# Fitting a minibinder to a peptidase M15A domain protein

The binder covers a mixed surface of a peptidase M15A C-terminal domain-containing protein, where hydrophobic side chains from a strand and its neighbouring loops lie among charged and polar groups. The binder has 63 residues and meets this surface mainly through its second strand, the preceding loop and its first helix.

Target sequence: MNLTEHFTLAEMTISETAVRQGIDNTPSLAVIDNLKLTAATLEQIRTLVGKPIIVTSGYRSPAVNKAVGGASNSAHVLGLAADINVPGYTPKALANLIKDSGIQFDQLILEFDRWVHVGLAAGKLRNQLLTIRTGTGYMSGIV

Starting binder: MKFLVKIYFEGFPEPKPVAISSEDELKEFIELLFSWLKFEGLTALITVEYNGKKLSLYFSKNR

Backbone model:
């Protein structure tokens, strides 16, 4: 199922943790609707960067999220987040490009210098910028 | 979508699919993907599907 031109339901729901641990990661219809919104934001990012995006994590069922140690209120559980890499950009360069673009998000997070987390919310979007590394907790901005 | 790239990371049984819009985009993506895999120290089998045809490429972090 194509959510948007370049993003499929399958790529937004594939989970290594789910496969390895035998956990069901099937999204509800409500989550699929949210994934359409997330995919639309990823289309804006794809246009911005001019390059294909690798989605490293999309939807996480509550069980998958628990298994990976995710926050209980993670936007991934609602289908409102994706972790991405773009070959051709470092994670920090990618985060800075999105930050300066005017693309609307709830959270943009540089995580461990290894990927970028893009999150939406059902209501008003905060456009919050965060960075996290091992041992730092969340830091404000893309640093 | 014109091309479907599937990235089979070593040790992960399901591929990460990436939709590609044109032949020029495909060529650039494959070059950048191999550079990215090298930098990250990852091994992967890459397949490219177009019009029922399939091409396979292999990248080894150690070779």
């Amino acid at each position: 199922m194509n959510l948007t031109e370049h993003f499929t339901l399958a790529e937004m729901t594939i989970s290594e943790t789910a496969v390895r641990q035998g956990i069901d990661n099937t999204p509800s219809l409500a989550v699929i609707d949210n994934l359409k919104l997330t995919a639309a934001t990823l289309e804006q990012i794809r246009t911005l960067v001019g390059k294909p995006i690798i989605v490293t994590s999309g939807y996480r069922s509550p069980a998958v999220n628990k298994a990976v140690g995710g926050a209980s209120n993670s936007a991934h559980v609602l289908g409102l987040a994706a972790d991405i890499n773009v070959p051709g950009y470092t994670p920090k360069a990618l985060a800075n490009l999105i930050k300066d673009s005017g693309i609307q998000f709830d959270q943009l997070i540089l995580e461990f210098d290894r990927w970028v987390h893009v999150g939406l919310a059902a209501g008003k979007l905060r456009n919050q910028l965060l960075t996290i590394r091992t041992g730092t907790g969340y830091m404000s901005g893309i640093v | 979508m014109k091309f479907l790239v599937k990235i089979y990371f070593e040790g992960f049984p399901e591929p990460k699919p990436v939709a590609i819009s044109s032949e020029d985009e495909l060529k650039e993506f494959i070059e950048l993907l191999f550079s990215w895999l090298k930098f990250e120290g990852l091994t992967a089998l890459i397949t490219v599907e177009y019009n029922g045809k399939k091409l396979s490429l292999y990248f080894s972090k150690n070779r």

All structures and binding effects here are computed predictions, not experimental measurements. Residues belong to the binder unless marked as the target's.

## 1. Gly11 to Tyr, Glu25 to Val, Glu40 to Gln

Problem: What do these mutations do to affinity?

Solution: They sharply reduce predicted affinity. Originally, the loop backbone at Gly11 hydrogen-bonds to target Arg20, while helix residues Glu25 and Glu40 form salt bridges with target Arg46 and Arg114, respectively. The variant cannot be placed reliably, and no single mutation can be blamed.

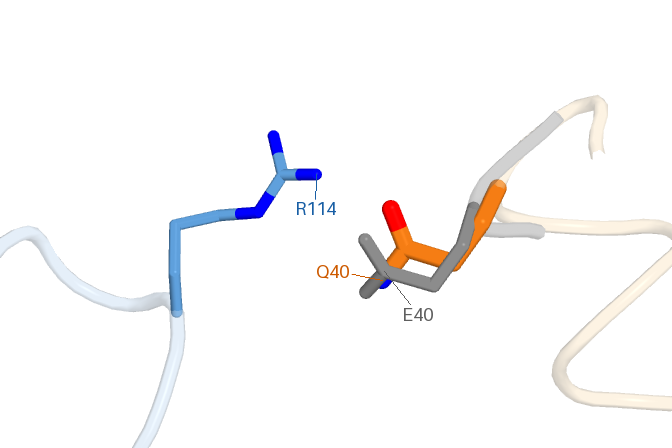
Glu40 to Gln near target Arg114, overlaid on the earlier pose, with the old side chain gray, the new one orange and the target blue. Throughout, dashed lines are the polar contacts of just the one model drawn; a bond that most other predictions lack is treated as absent in the text.

## 2. Trp36 to Phe

Problem: Does this make a better or a worse binder?

Solution: A much worse one, the model predicts. Trp36, on the helix, rests against target Ile54, Asn85 and Pro87. A smaller ring may cover too little in this design, though there is no dependable pose to check.

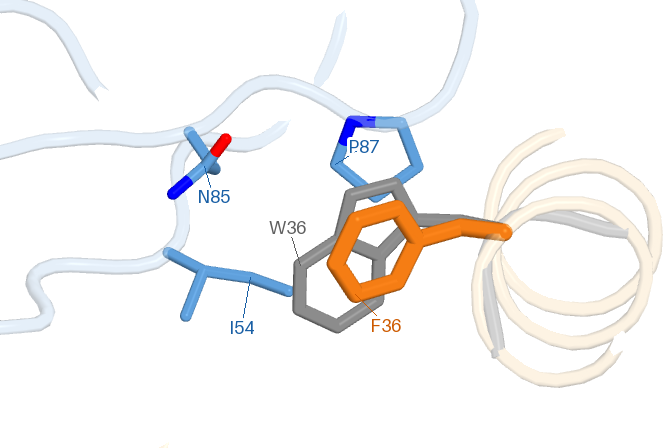
Trp36 to Phe, overlaid on the earlier pose beside target Ile54, Asn85 and Pro87.

## 3. Ile7 to Tyr

Problem: If I introduce this mutation, does binding go down?

Solution: Yes, predicted binding drops steeply. Ile7 reaches from the first strand to target Ile54. Tyrosine may be too bulky for this aliphatic contact, but its placement is uncertain.

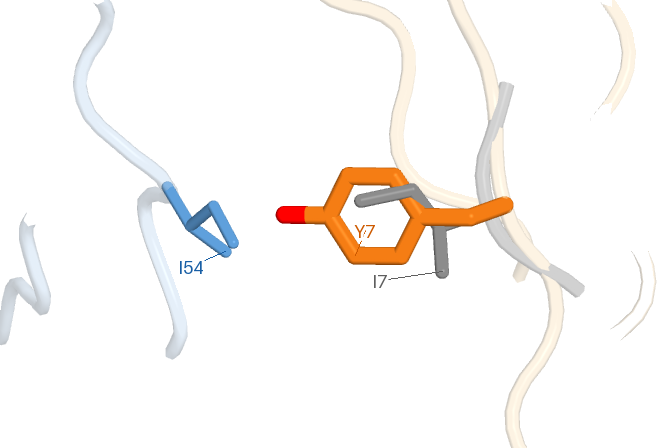
Ile7 to Tyr, overlaid on the earlier pose beside target Ile54.

## 4. Phe12 to Gln, Glu14 to Val, Lys16 to Arg

Problem: Would this variant outcompete the running best?

Solution: No, it is predicted to lose badly. Loop residues Phe12 and Glu14 touch target Glu16 and Val19, and strand residue Lys16 hydrogen-bonds to the backbone of target Thr56. Without a trustworthy new pose, the cause stays open.

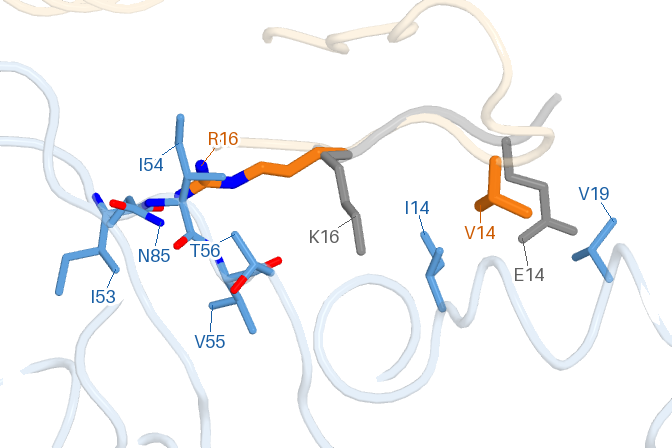
Lys16 to Arg and Glu14 to Val, overlaid on the earlier pose near target Ile14, Val19 and Thr56.

## 5. Lys16 to Arg, Glu40 to Arg

Problem: How does this pair affect affinity?

Solution: Computed affinity falls greatly, leaving no convincing pose. Position 16 stays positive, but position 40 reverses charge opposite target Arg114, which may cost a salt bridge that this design relies on.

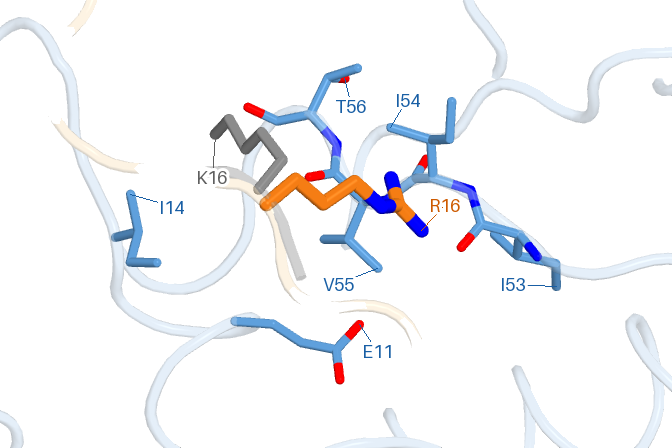
Lys16 to Arg, overlaid on the earlier pose near target Ile14 and Thr56.

## 6. Pro17 to Tyr, Val18 to Gly

Problem: Is the resulting binder better or worse?

Solution: Far worse in the prediction, with its position unresolved. Pro17 lies against target Glu11 and Ile14, while Val18 only grazes the target. Losing proline and adding glycine could loosen the second strand.

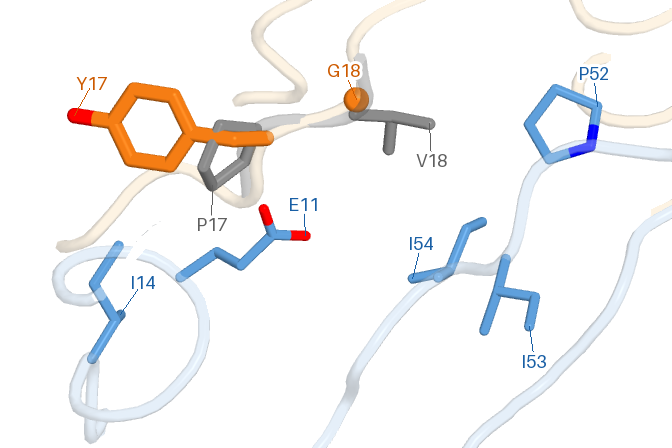
Pro17 to Tyr and Val18 to Gly, overlaid on the earlier pose near target Glu11, Ile14 and Ile54.

## 7. Ser21 to Asp

Problem: Does binding fall with this mutation?

Solution: Yes, modelled binding drops. This loop position keeps its hydrogen bond to target His6 and gains a salt bridge to target Arg46, but now brings negative charge near target Glu5. Repulsion may outweigh the gain.

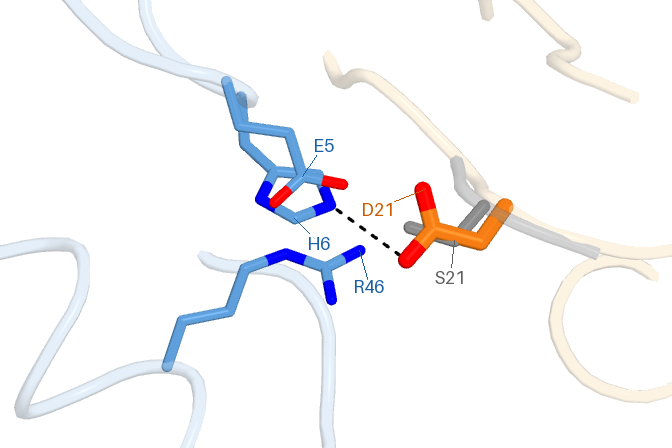
Ser21 to Asp with target Glu5, His6 and Arg46.

## 8. Lys16 to Arg, Leu32 to Asp

Problem: Would this variant beat the running best to the target?

Solution: Yes, the model suggests it would. Arg16 retains the bond to the backbone of target Thr56, touches target Ile14 and pairs with target Glu16. On the helix, Asp32 turns simple packing against target Lys51 into a salt bridge. Either charge pairing could help, and both mutations carry forward.

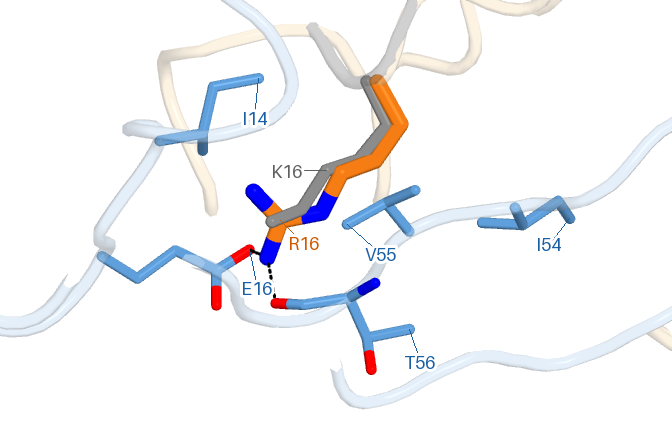
Lys16 to Arg with target Ile14, Glu16 and Thr56.

## 9. Arg16 to Tyr, Trp36 to Val

Problem: What happens to affinity?

Solution: It is predicted to plunge, and no reliable pose emerges. Tyrosine cannot reproduce arginine's salt bridge to target Glu16, and valine probably covers much less of the target around Asn85 and Pro87.

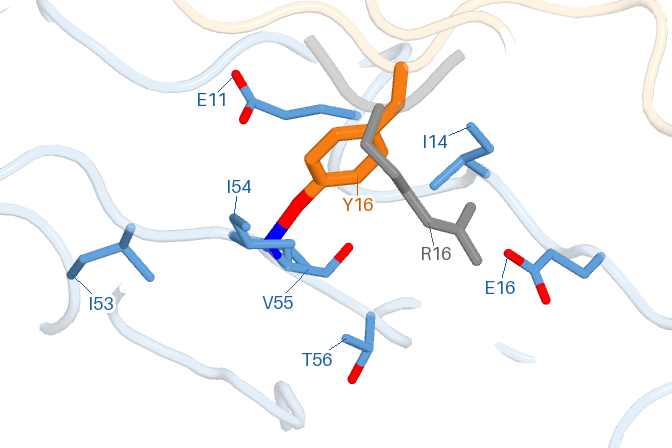
Arg16 to Tyr with target Ile14, Glu16 and Thr56.

## 10. Ala19 to His

Problem: Does this mutation improve or worsen the binder?

Solution: It improves predicted binding and is kept. The strand backbone still hydrogen-bonds to target Arg46, while histidine adds a hydrogen bond to the backbone of target His6 and contact with target Thr8. A larger polar side chain apparently suits this polar patch.

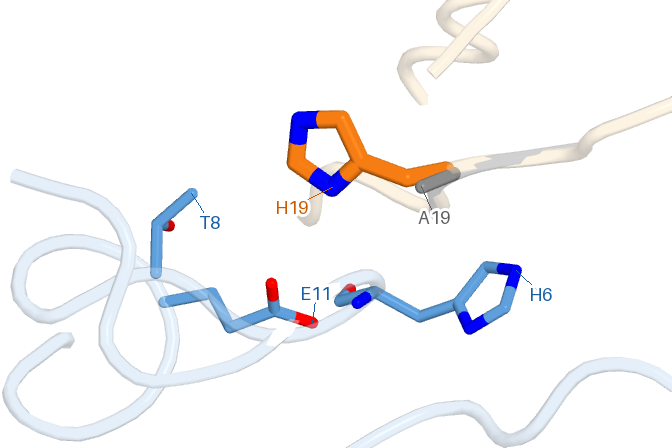
Ala19 to His with target His6, Thr8 and Glu11.

## 11. Phe12 to Lys, Pro13 to Ile

Problem: If I change both loop residues, does binding go down?

Solution: No, computed binding goes up. Lys12 touches less of the target than phenylalanine does, but Ile13 settles against target Val19 and Arg20. Its backbone also hydrogen-bonds to target Glu16, perhaps using the amide hydrogen that proline lacks. Both mutations join the running best.

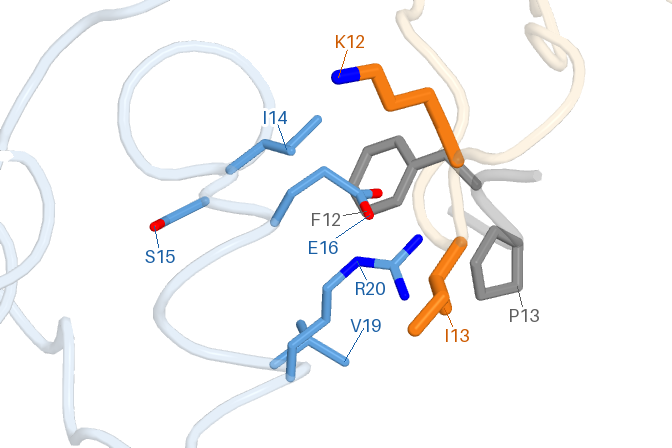
Phe12 to Lys and Pro13 to Ile with target Glu16, Val19 and Arg20.

## 12. Ile7 to Thr, Arg16 to Phe

Problem: Would this variant outcompete the running best?

Solution: No, it is expected to lose. Thr7 no longer holds against target Ile54. Phe16 does reach that residue, but gives up arginine's hydrogen bonds to the target backbone at Val55 and Thr56. Either loss could matter.

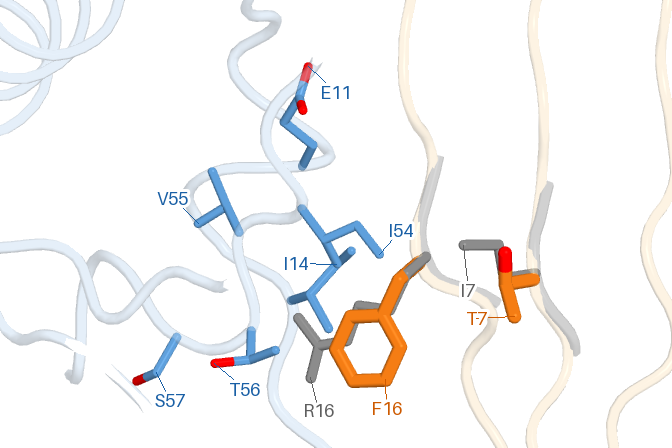
Arg16 to Phe and Ile7 to Thr with target Ile54, Val55 and Thr56.

## 13. Ile13 to Glu, Arg16 to Lys, Glu25 to Asp

Problem: What does this trio do to affinity?

Solution: It greatly lowers modelled affinity. Glu13 pairs with target Arg20 but approaches the like-charged target Glu16, and Lys16 drops the bond to target Val55. The shorter Asp25 loses target Arg46 and Pro52, while His19 loses its hydrogen bonds to target His6 and Arg46.

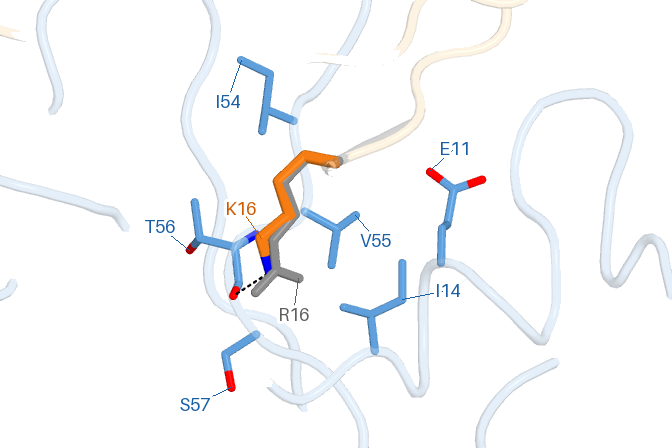
Arg16 to Lys with target Ile54, Val55 and Thr56.

## 14. Ser21 to Asp, Phe29 to Met

Problem: Is this a better or a worse binder?

Solution: Worse, by prediction. Asp21 again sits near target Glu5. On the helix, Phe29 spans target Pro52, Ile54 and Pro87, whereas methionine reaches only the first, so thinner hydrophobic packing may contribute.

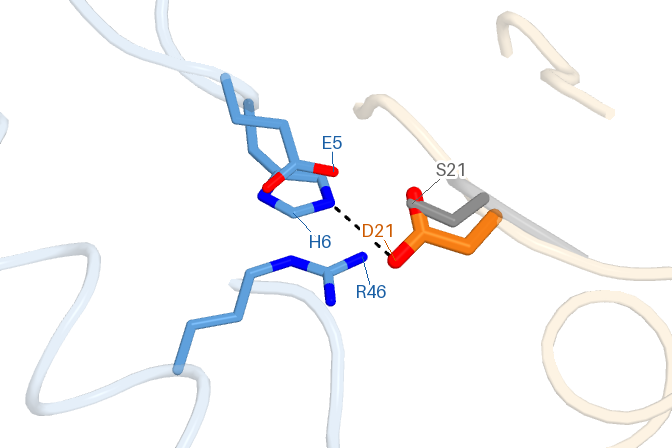
Ser21 to Asp with target Glu5, His6 and Arg46.

## 15. Glu14 to Val, Trp36 to Phe, Glu40 to Arg

Problem: If I combine these, does binding drop?

Solution: No, predicted binding rises, and all three carry forward. Val14 adds packing against target Ser15 and Glu16, while Phe36 keeps target Asn85 and Pro87 but loses Ile54. Arg40 trades the salt bridge for hydrogen bonds to target Asn85 and the backbone of target Arg114, despite the like charge. Each mutation appears in an earlier losing variant, so context seems to matter.

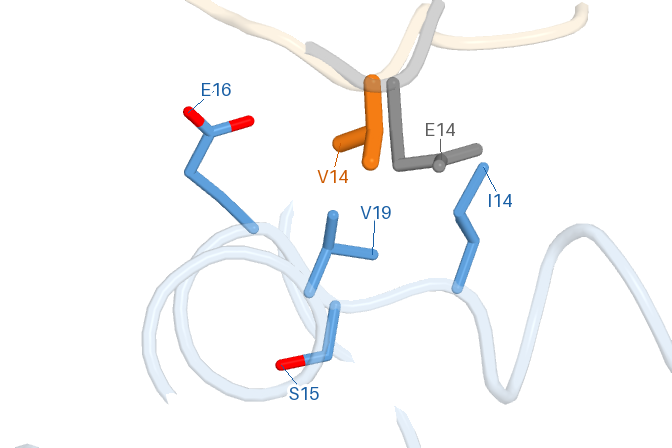
Glu14 to Val with target Ile14, Ser15, Glu16 and Val19.

## 16. Val14 to Phe, Glu25 to Phe, Asp32 to Leu

Problem: Would this variant displace the running best?

Solution: No, the model has it losing heavily, without a settled pose. Hydrophobic residues at 25 and 32 cannot form the salt bridges to target Arg46 and Lys51, and Phe14 may crowd the target near Ser15.

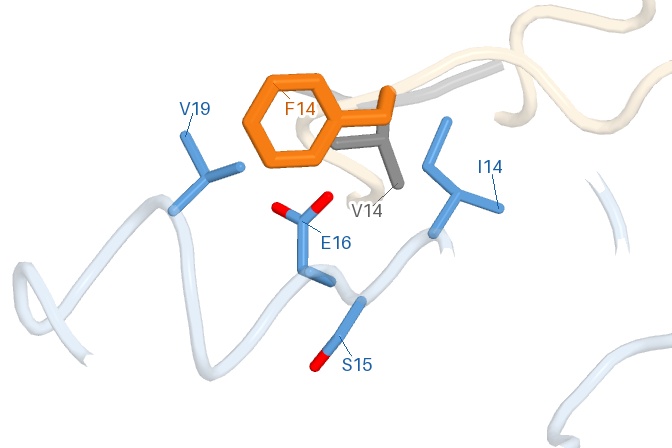
Val14 to Phe, overlaid on the earlier pose near target Ile14, Ser15, Glu16 and Val19.

## 17. Pro17 to Leu, Ser21 to Asp

Problem: What does this pair do to affinity?

Solution: It leaves predicted affinity about the same and is not kept. Leu17 adds contact with target Ala10, while Asp21 neighbours target Glu5 and Met1 loses some packing. These effects may cancel.

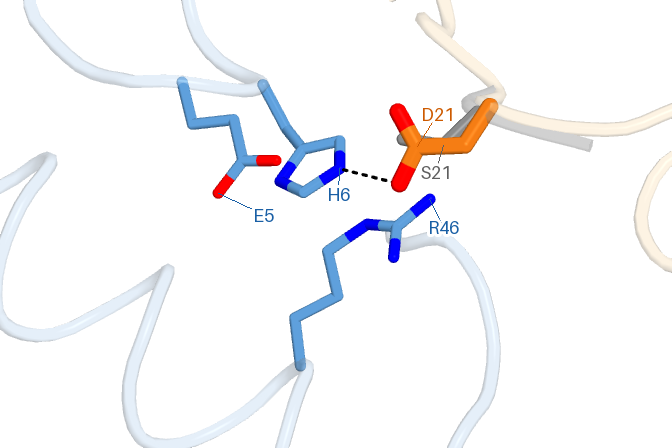
Ser21 to Asp with target Glu5, His6 and Arg46.

## 18. Ile20 to Val, Lys54 to Thr

Problem: Does the binder become better or worse?

Solution: Neither; computed binding stays comparable, and the running best stands. Valine preserves the second strand's hydrophobic contact with target Pro52. Binder position 54, on the fourth strand, makes no lasting target contact either way.

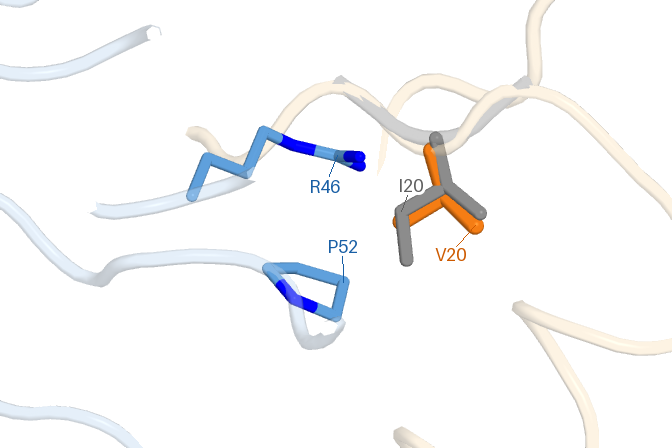
Ile20 to Val with target Arg46 and Pro52.

## 19. His19 to Thr, Ser21 to Asp

Problem: If I introduce these, does binding go down?

Solution: No, it holds roughly steady in the model. Thr19 keeps the hydrogen bonds to target His6 and Arg46 but loses contact with target Thr8 and Glu11. New salt bridges, from Asp21 to target Arg46 and from Lys2 to target Glu5, may compensate. Neither mutation is kept.

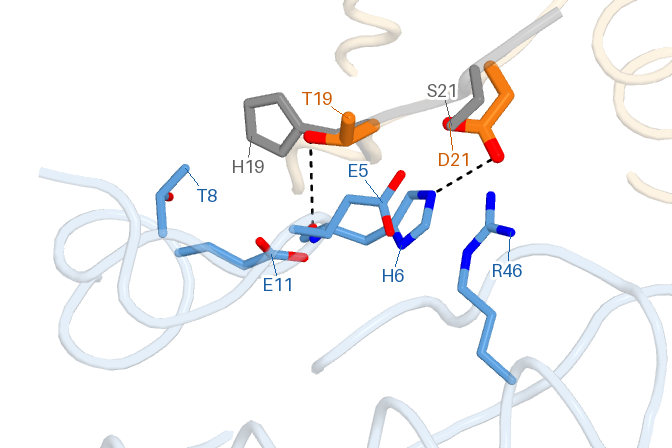
His19 to Thr and Ser21 to Asp with target Glu5, His6, Thr8, Glu11 and Arg46.

## What this target wants

The best design is variant 15, predicted to bind far better than the start. It carries Lys12, Ile13, Val14, Arg16, His19, Asp32, Phe36 and Arg40.

Final binder: MKFLVKIYFEGKIVPRPVHISSEDELKEFIEDLFSFLKFRGLTALITVEYNGKKLSLYFSKNR

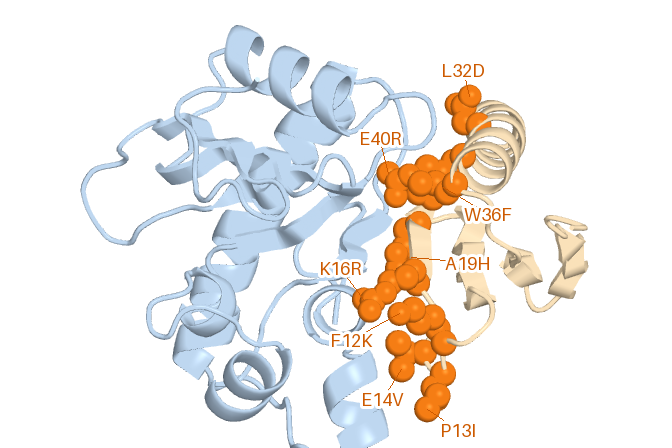
The final complex, with the target pale blue, the binder pale orange and side chains that differ from the start as orange spheres.

Along the loop and second strand, the predictions favor branched hydrophobic residues at 13 and 14 near target Val19, arginine at 16 to hydrogen-bond with the target backbone, and a hydrogen-bonding side chain at 19 beside target His6. Only the gain from His19 is shown in isolation.

They also favor keeping Ile7 and Phe29 over target Ile54, with Glu25 and Asp32 facing target Arg46 and Lys51. An aromatic residue at 36 and a polar one at 40 complete the helix contacts, though phenylalanine and arginine there succeed only together with Val14 in an already improved design.

The predictions discourage tyrosine at 7 and, less directly, aromatics at 16 or replacing Glu25, both of which are tested only alongside other mutations. Aspartate at 21, close to target Glu5, appears in no improved variant, so serine remains the favored choice.